The target is an unannotated protein from unclassified Rathayibacter, possibly a single domain of it.

Target sequence: MGNVLGDLTLDLGWTPFLVESDVLSGWPELVGPDIAERTTAEGIADGTLTVLCESTAWATQLRMLGPEILTRLRAAFPEADITALKFRGPDQPSWKHGIRSVPGRGPRDTFG

Starting minibinder: SLKEKRARLEALQEAFSILILLLLDLAAAGGSDSKEYKRYMKYLEEIVDEIAELEKEIEEEEEEEENQ

Computed backbone of the complex, before any changes:
Amino acid sequence: MGNVLGDLTLDLGWTPFLVESDVLSGWPELVGPDIAERTTAEGIADGTLTVLCESTAWATQLRMLGPEILTRLRAAFPEADITALKFRGPDQPSWKHGIRSVPGRGPRDTFG
Amino acid sequence: SLKEKRARLEALQEAFSILILLLLDLAAAGGSDSKEYKRYMKYLEEIVDEIAELEKEIEEEEEEEENQ
């Protein structure tokens, strides 16, 4: 009798999109509305749920709690088969393209 | 000092971990409208803001030391 509804649904040929949609829309209920205002569940790829965070501080701290949050996600959405969490910060990543860039001149016109 | 800032950062990170798990448990129990949830969330936001400030200060001080 096991209550493994997720297995049955996946066996019926449903696309991962329907399961993904359930997770993305259920994220606010899982973490609560205030945390959901600072985070956005973006999508699931290869079993990894990506969550965009309002700030790098939020991303860093939530990442440290990844295992605990993942456990709750797997309990709430067993059919999604989530195996990992990825927390992203909100702004430009580590590419640094603007140190000597000047609007209007551009680094391409560097003749001293 | 840098040592004091790192110690406070670790304390704040521990407080964050405790509060976030409490908030997640309250949300799962349907208590997102409770006074406890809102109080813990207020503390969490203050902690996140202070963590961000401390991390920035620590990085700046470490970079200055490395450039010496």
């Amino acid at each position: 009798m096991g209550n493994v509804l997720g297995d049955l649904t996946l066996d019926l040929g449903w696309t991962p999109f329907l399961v993904e949609s359930d997770v993305l829309s259920g994220w606010p209920e899982l973490v609560g509305p205030d945390i959901a205002e600072r985070t956005t569940a973006e999508g699931i790829a290869d079993g990894t749920l990506t969550v965009l965070c309002e700030s790098t501080a939020w991303a860093t701290q939530l990442r440290m709690l990844g295992p605990e949050i993942l456990t709750r996600l797997r309990a709430a959405f067993p059919e999604a088969d989530i195996t990992a969490l990825k927390f992203r910060g909100p702004d430009q990543p580590s590419w640094k393209h603007g140190i000597r860039s000047v609007p209007g001149r551009g680094p391409r016109d560097t003749f001293g | 000092s840098l040592k004091e800032k790192r110690a406070r950062l670790e304390a704040l990170q521990e407080a964050f971990s405790i509060l976030i798990l409490l908030l997640l448990d309250l949300a799962a129990a349907g208590g997102s409208d409770s006074k406890e949830y809102k109080r813990y969330m207020k503390y969490l936001e203050e902690i996140v803001d202070e963590i961000a400030e401390l991390e920035k200060e620590i990085e700046e001080e470490e970079e200055e030391e490395e450039n010496q």

All structures and binding outcomes here are predicted by computer, not measured.

## Round 1

The binder mutations are p.Ser32Thr and p.Glu63Ala. Ser32, in the loop between the binder's helices, rests on target Pro33, while Glu63 has no steady partner. The pair leaves predicted binding about the same, so the baseline stays. Threonine keeps the Pro33 contact, and its extra methyl seems to add little.

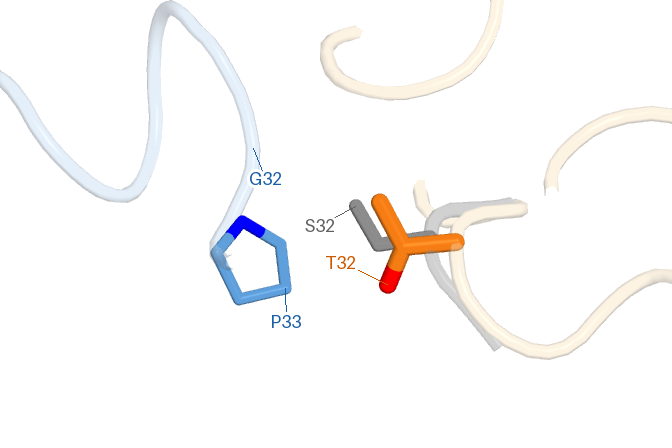
p.Ser32Thr beside target Gly32 and Pro33, with the old side chain gray, the new one orange and target residues blue. Here and below, any dashes link polar atoms that lie close in one sampled model; the text follows the consensus of the predictions, so the two can differ.

## Round 2

Next come p.Ile20Phe and p.Leu21Phe in the first helix. Ile20 lies against target Ile35, Leu62 and Leu65, and Leu21 against Glu68. The complex is predicted to form far more readily, making this the new baseline. Phe20 keeps the old contacts and adds target Ile69, while Phe21 spreads across Leu65, Glu68, Ile69 and Arg72. The rings probably cover this largely hydrophobic patch more fully, though their contributions cannot be separated.

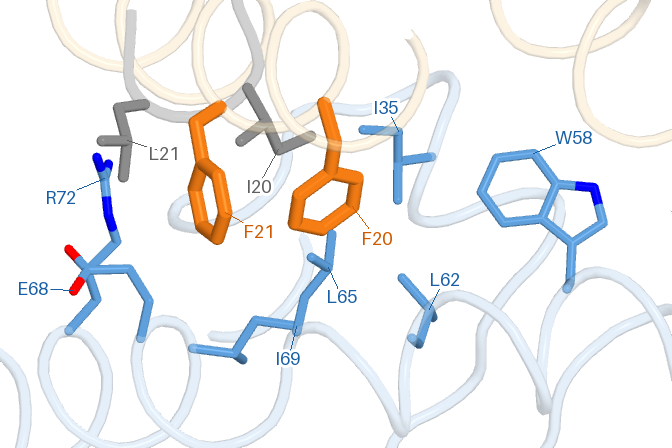
p.Ile20Phe and p.Leu21Phe among target Ile35, Leu62, Leu65, Glu68, Ile69 and Arg72.

## Round 3

This round combines p.Ala27Gly, p.Lys38Gln and p.Leu44Phe. Ala27 grazes target Val31 and Gly32; in the second helix, Lys38 forms a salt bridge with target Asp34 and Leu44 meets Trp58. The variant falls far short of the baseline in predicted binding. No reliable bound arrangement emerges, so a loosened helix, a lost charge and crowding near Trp58 are only guesses.

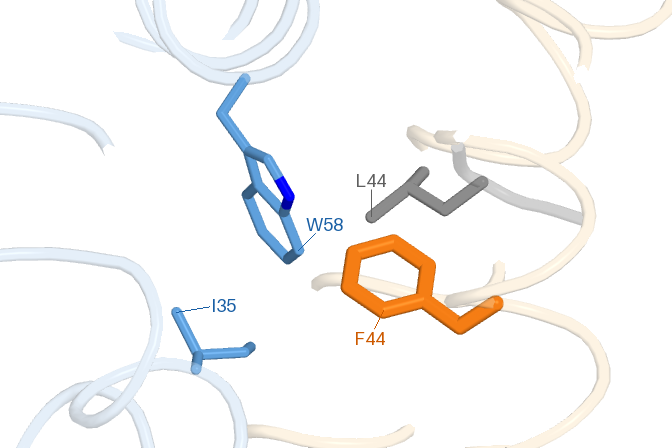
p.Leu44Phe near target Ile35 and Trp58.

## Round 4

The mutations are p.Leu24Phe and p.Met41Ile. Leu24 touches target Val31 and Arg72, and Met41 stretches across Asp34, Ile35, Arg38 and Trp58. Together they greatly weaken the modelled association. Phe24 adds target Leu30, but Ile41 loses Arg38 and Trp58, and binder Leu23 leaves target Ile35. Branched isoleucine may lack methionine's reach, or the ring may displace its neighbors.

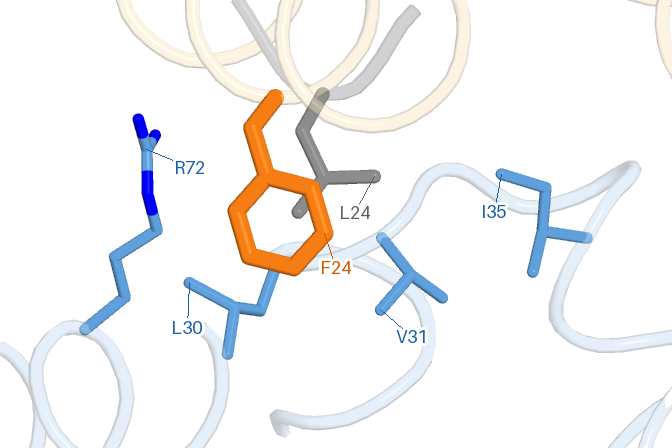
p.Leu24Phe with target Leu30, Val31, Ile35 and Arg72.

## Round 5

Here we have p.Lys38Asn, p.Ile51Gln and p.Glu55Leu. Lys38 pairs with target Asp34, Ile51 leans on Gln61, and Glu55 skims Thr60 and Gln61. Predicted affinity is lower than the baseline's. Asn38 has no steady contact, Gln51 hydrogen-bonds to target Gln61, and Leu55 only brushes Thr60. The new hydrogen bond may not repay the lost salt bridge and nonpolar surface.

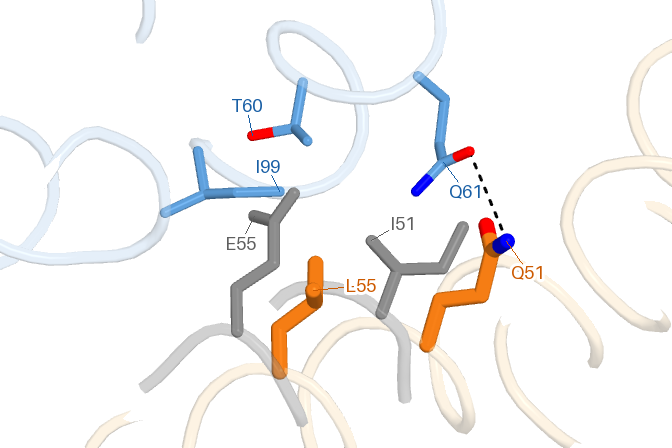
p.Ile51Gln and p.Glu55Leu near target Thr60, Gln61 and Ile99.

## Round 6

Now take p.Leu24His, p.Ile51Leu and p.Glu66Gln. Leu24 contacts target Val31 and Arg72, Ile51 contacts Gln61, and Glu66 has no regular partner. Put simply, this binder is expected to stick much less tightly. Its placement is too uncertain to read contacts from. Both rings tried at position 24 accompany large losses, suggesting that leucine fits better, but neither is tested alone.

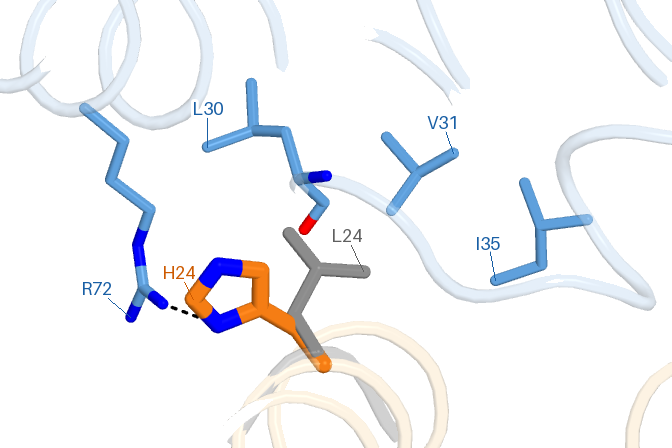
p.Leu24His with target Leu30, Val31, Ile35 and Arg72.

## Round 7

The pair p.Asp25Gln and p.Lys38His replaces residues that form salt bridges with target Arg72 and Asp34, respectively. It renders the binder less potent in the prediction. Gln25 makes no lasting contact, and His38 hardly reaches target Asp34. Lost charge pairing is the likely cost, at either site or both.

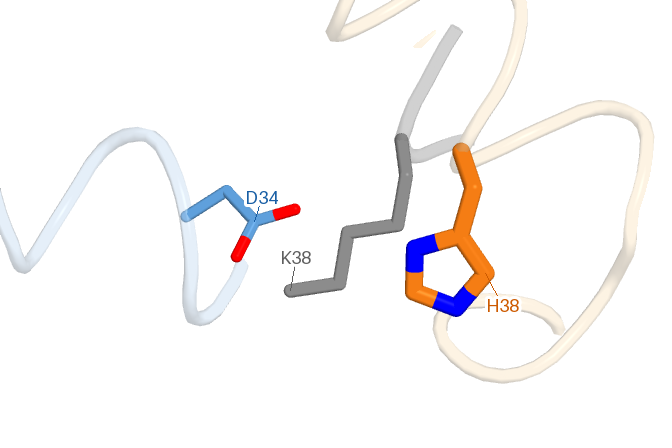
p.Lys38His beside target Asp34.

## Round 8

Further along the second helix are p.Glu55Met and p.Lys56Glu. Glu55 only skims target Thr60 and Gln61, and Lys56 has no steady contact. The modelled complex forms more readily, and this becomes the baseline. Both new side chains settle against Trp95 in a target loop, as does binder Ala52, while binder Glu59 hydrogen-bonds to it. Methionine suits an aromatic face and glutamate may suit nearby target Lys96, so the gain plausibly comes from recruiting this loop.

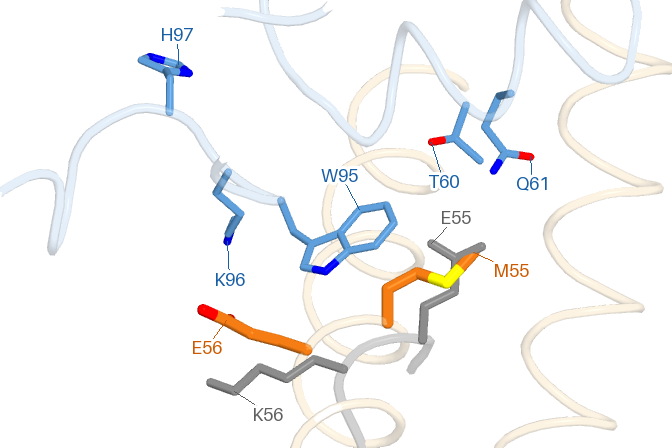
p.Glu55Met and p.Lys56Glu with target Thr60, Gln61, Trp95, Lys96 and His97.

## Round 9

This round tries p.Ser32Thr, p.Val48Ile and p.Glu65Gln. Ser32 sits on target Pro33, Val48 sits on Trp58, and Glu65 has no stable contact. The variant is predicted to outperform the baseline and replaces it. Ile48 spans target Ala57, Trp58 and Gln61. Binder Gln13 and Tyr37 gain hydrogen bonds to the side chains of target Gln61 and Asp34, although binder Lys38 loses its salt bridge. With Thr32 seemingly neutral earlier and Gln65 making no steady contact, fuller packing by isoleucine is the likeliest explanation.

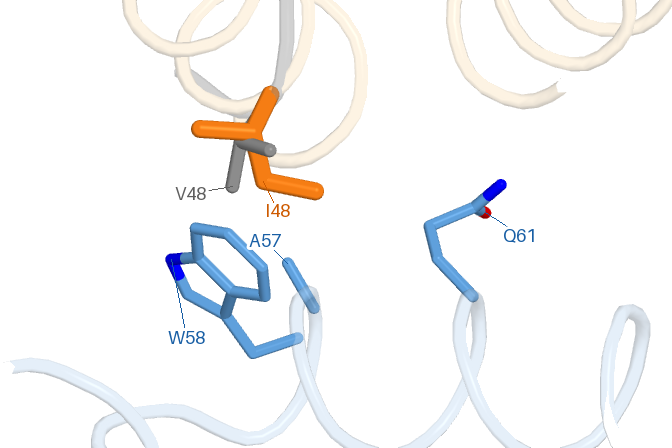
p.Val48Ile against target Ala57, Trp58 and Gln61.

## Round 10

The mutations are p.Ser17Gly and p.Glu53Gln. Ser17 touches target Leu65, and Glu53 has no steady partner. The predicted association hardly changes, so the baseline stays. Gly17 barely meets target Leu65, which suggests that the serine contributes little.

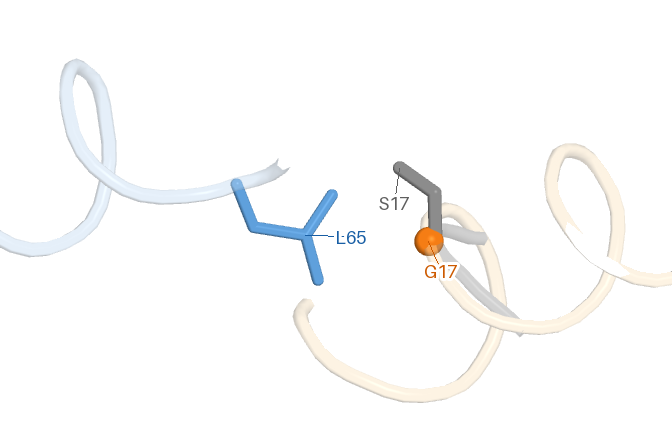
p.Ser17Gly near target Leu65, with the old binder overlaid on the new pose.

## Round 11

Here p.Ser17Gly joins p.Glu45Leu. Ser17 contacts target Leu65, and Glu45 forms a salt bridge with Arg38. Computed affinity is similar to the baseline's, and neither is kept. Leu45 lies against target Arg38, so nonpolar contact with arginine's long side chain may substitute for the charge pair.

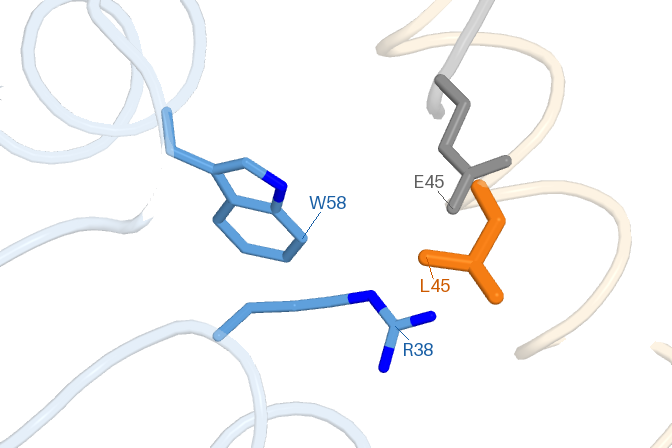
p.Glu45Leu near target Arg38 and Trp58.

## Round 12

Now p.Glu45Leu comes with p.Glu64Ala, replacing the partner of target Arg38 and a glutamate with no steady contact. The binder is expected to stick about as before, and the baseline holds. Leu45 again rests on target Arg38. Binder Met55 and Glu59 lose target Trp95 without evident cost, so those particular contacts may be dispensable.

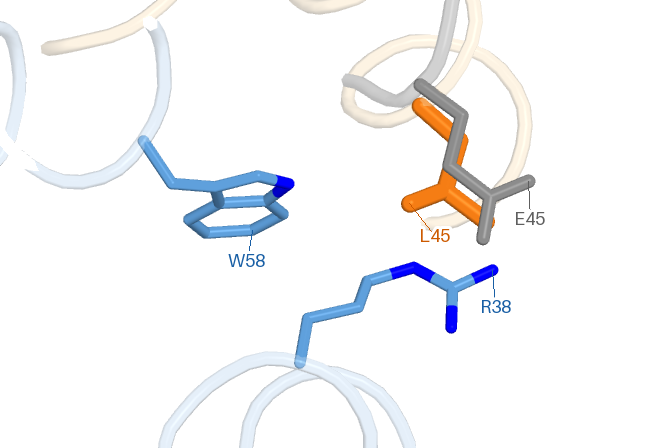
p.Glu45Leu alongside target Arg38 and Trp58.

## Round 13

This set is p.Ser17Gly, p.Phe20Leu and p.Met41Gln. Ser17 touches target Leu65; Phe20 covers Ile35, Leu62, Leu65 and Ile69; Met41 meets Asp34 and Ile35. The mutations make the binder far less potent in the model. Leu20 reaches the same residues with a smaller side chain, Gln41 loses target Ile35, and binder Tyr37 lets go of Asp34. Since Gly17 is tolerated elsewhere, poorer hydrophobic packing at 20, 41 or both is the probable cause.

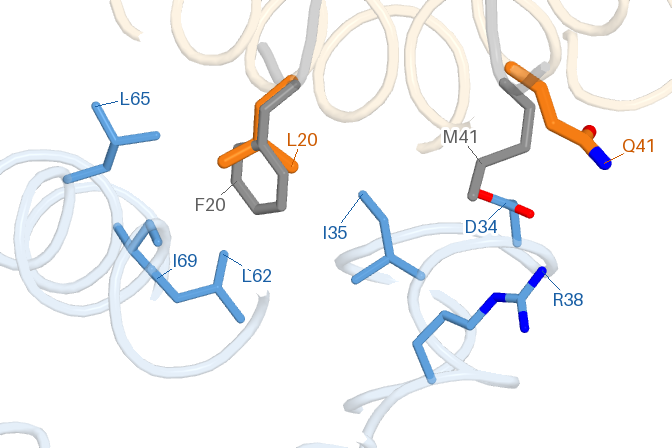
p.Phe20Leu and p.Met41Gln with target Asp34, Ile35, Arg38, Leu62, Leu65 and Ile69.

## Round 14

Next are p.Gln13Leu, p.Leu23Tyr and p.Glu63Ala. Gln13 hydrogen-bonds to target Gln61 and touches Met64, Leu23 touches Ile35, and Glu63 has no steady partner. The complex is predicted to form much less readily. Leu13 keeps only target Met64. Tyr23 hydrogen-bonds to the target backbone at Val31 and Ile35, but binder Phe21 loses Ile69 and Arg72. The bulky tyrosine may shift the helix off better contacts, though Leu13 could share the blame.

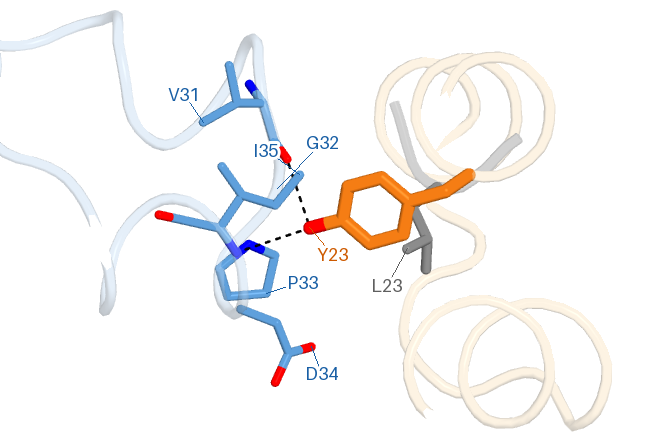
p.Leu23Tyr beside target Val31, Gly32, Pro33, Asp34 and Ile35.

## Round 15

The mutations are p.Phe21Gly and p.Tyr37Thr. Phe21 covers target Leu65, Glu68, Ile69 and Arg72, while Tyr37 rests on Asp34 and hydrogen-bonds to it. In predicted binding, the variant trails the baseline badly. Gly21 merely grazes target Arg72, and Thr37 scarcely reaches Asp34. Removing both rings probably uncovers too much surface, and glycine may also loosen the helix.

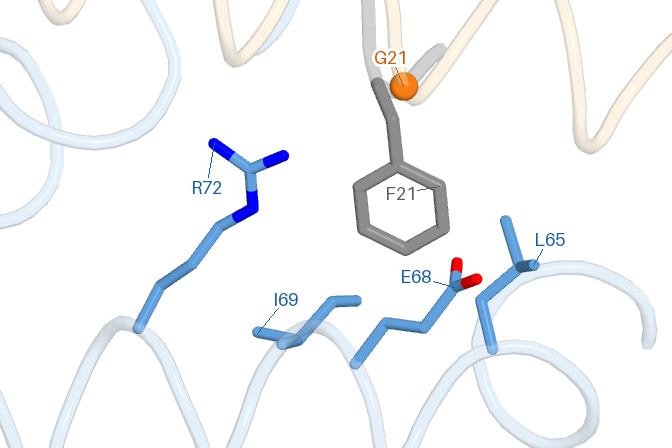
p.Phe21Gly opposite target Leu65, Glu68, Ile69 and Arg72.

## Round 16

The mutations p.Lys42Arg, p.Glu61Asp and p.Glu64Ala all affect residues without steady target contacts. They leave the modelled association essentially unaltered and are not kept. The replacements also stay clear of the target. Binder Gln13 loses its hydrogen bond to target Gln61, so that bond seems optional.

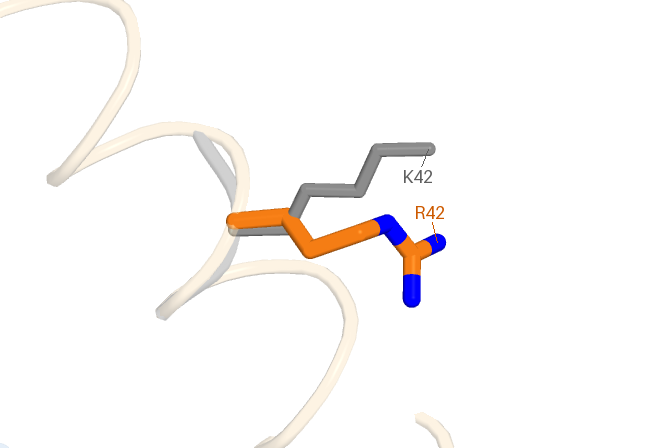
p.Lys42Arg, with no target residue close enough to draw.

## Round 17

With p.Glu10Arg and p.Lys35Pro, neither original residue engages the target consistently. Predicted affinity is similar, and the baseline stands. Neither replacement makes a lasting contact, and a new salt bridge between binder Glu53 and target Lys96 brings no evident benefit. Proline is perhaps tolerated because it sits near the start of a helix.

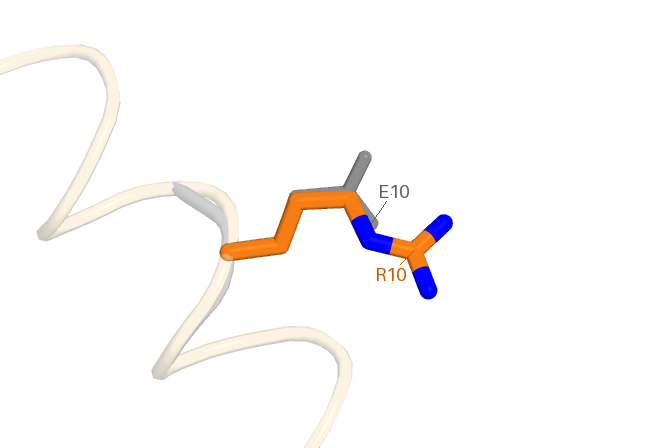
p.Glu10Arg, with the old binder overlaid on the new pose and no target residue close enough to draw.

## Round 18

Here the mutations are p.Ile18Thr and p.Ala52Gly. Ile18 has no steady contact, and Ala52 brushes target Ala57 and Trp95. The binder is expected to stick about as tightly as before, so neither is adopted. Gly52 still grazes target Ala57, and the lost methyl was probably marginal.

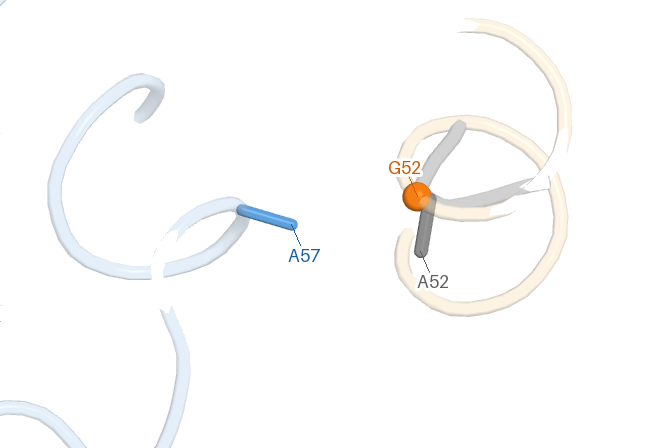
p.Ala52Gly near target Ala57, with the old binder overlaid on the new pose.

## What this target wants

The best design is the round 9 baseline, carrying p.Ile20Phe, p.Leu21Phe, p.Ser32Thr, p.Val48Ile, p.Glu55Met, p.Lys56Glu and p.Glu65Gln. It is predicted to bind far better than the starting design, with a confidently modelled interface.

Final sequence: SLKEKRARLEALQEAFSILFFLLLDLAAAGGTDSKEYKRYMKYLEEIIDEIAELMEEIEEEEEEQENQ

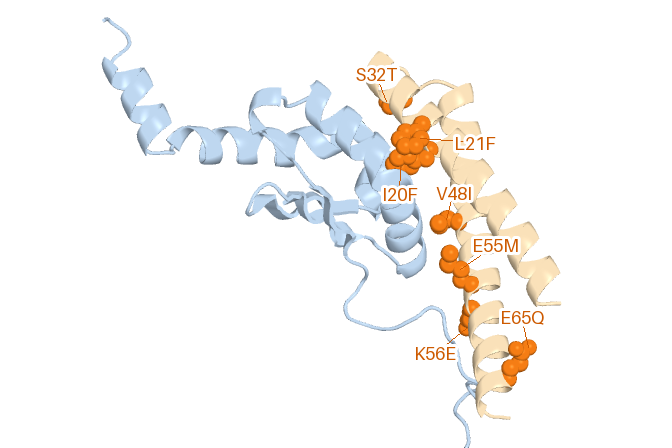
The final complex, with the target pale blue, the binder pale orange and side chains that differ from the start as orange spheres.

Above all, the predictions favor hydrophobic coverage of target Ile35, Leu62, Leu65 and Ile69, with phenylalanines at binder positions 20 and 21. Around them, they favor leucines at 23 and 24, methionine at 41 against target Ile35, and isoleucine at 48 against Trp58. Binder Phe16 also covers target Trp58, though it is never varied. Binder Met55 and Glu56 together appear to help by reaching the target's Trp95 loop.

At the polar edges, the predictions favor keeping binder Asp25 facing target Arg72, and binder Tyr37 and Lys38 near target Asp34. Position 45 accepts glutamate or leucine, and changes away from the interface generally do little.

The things to avoid are rings at binder positions 23 and 24, smaller residues at 20, 21 and 37, and branched or polar replacements for Met41. Each appears only alongside other mutations, so the individual blame is inferred, but all accompany large predicted losses.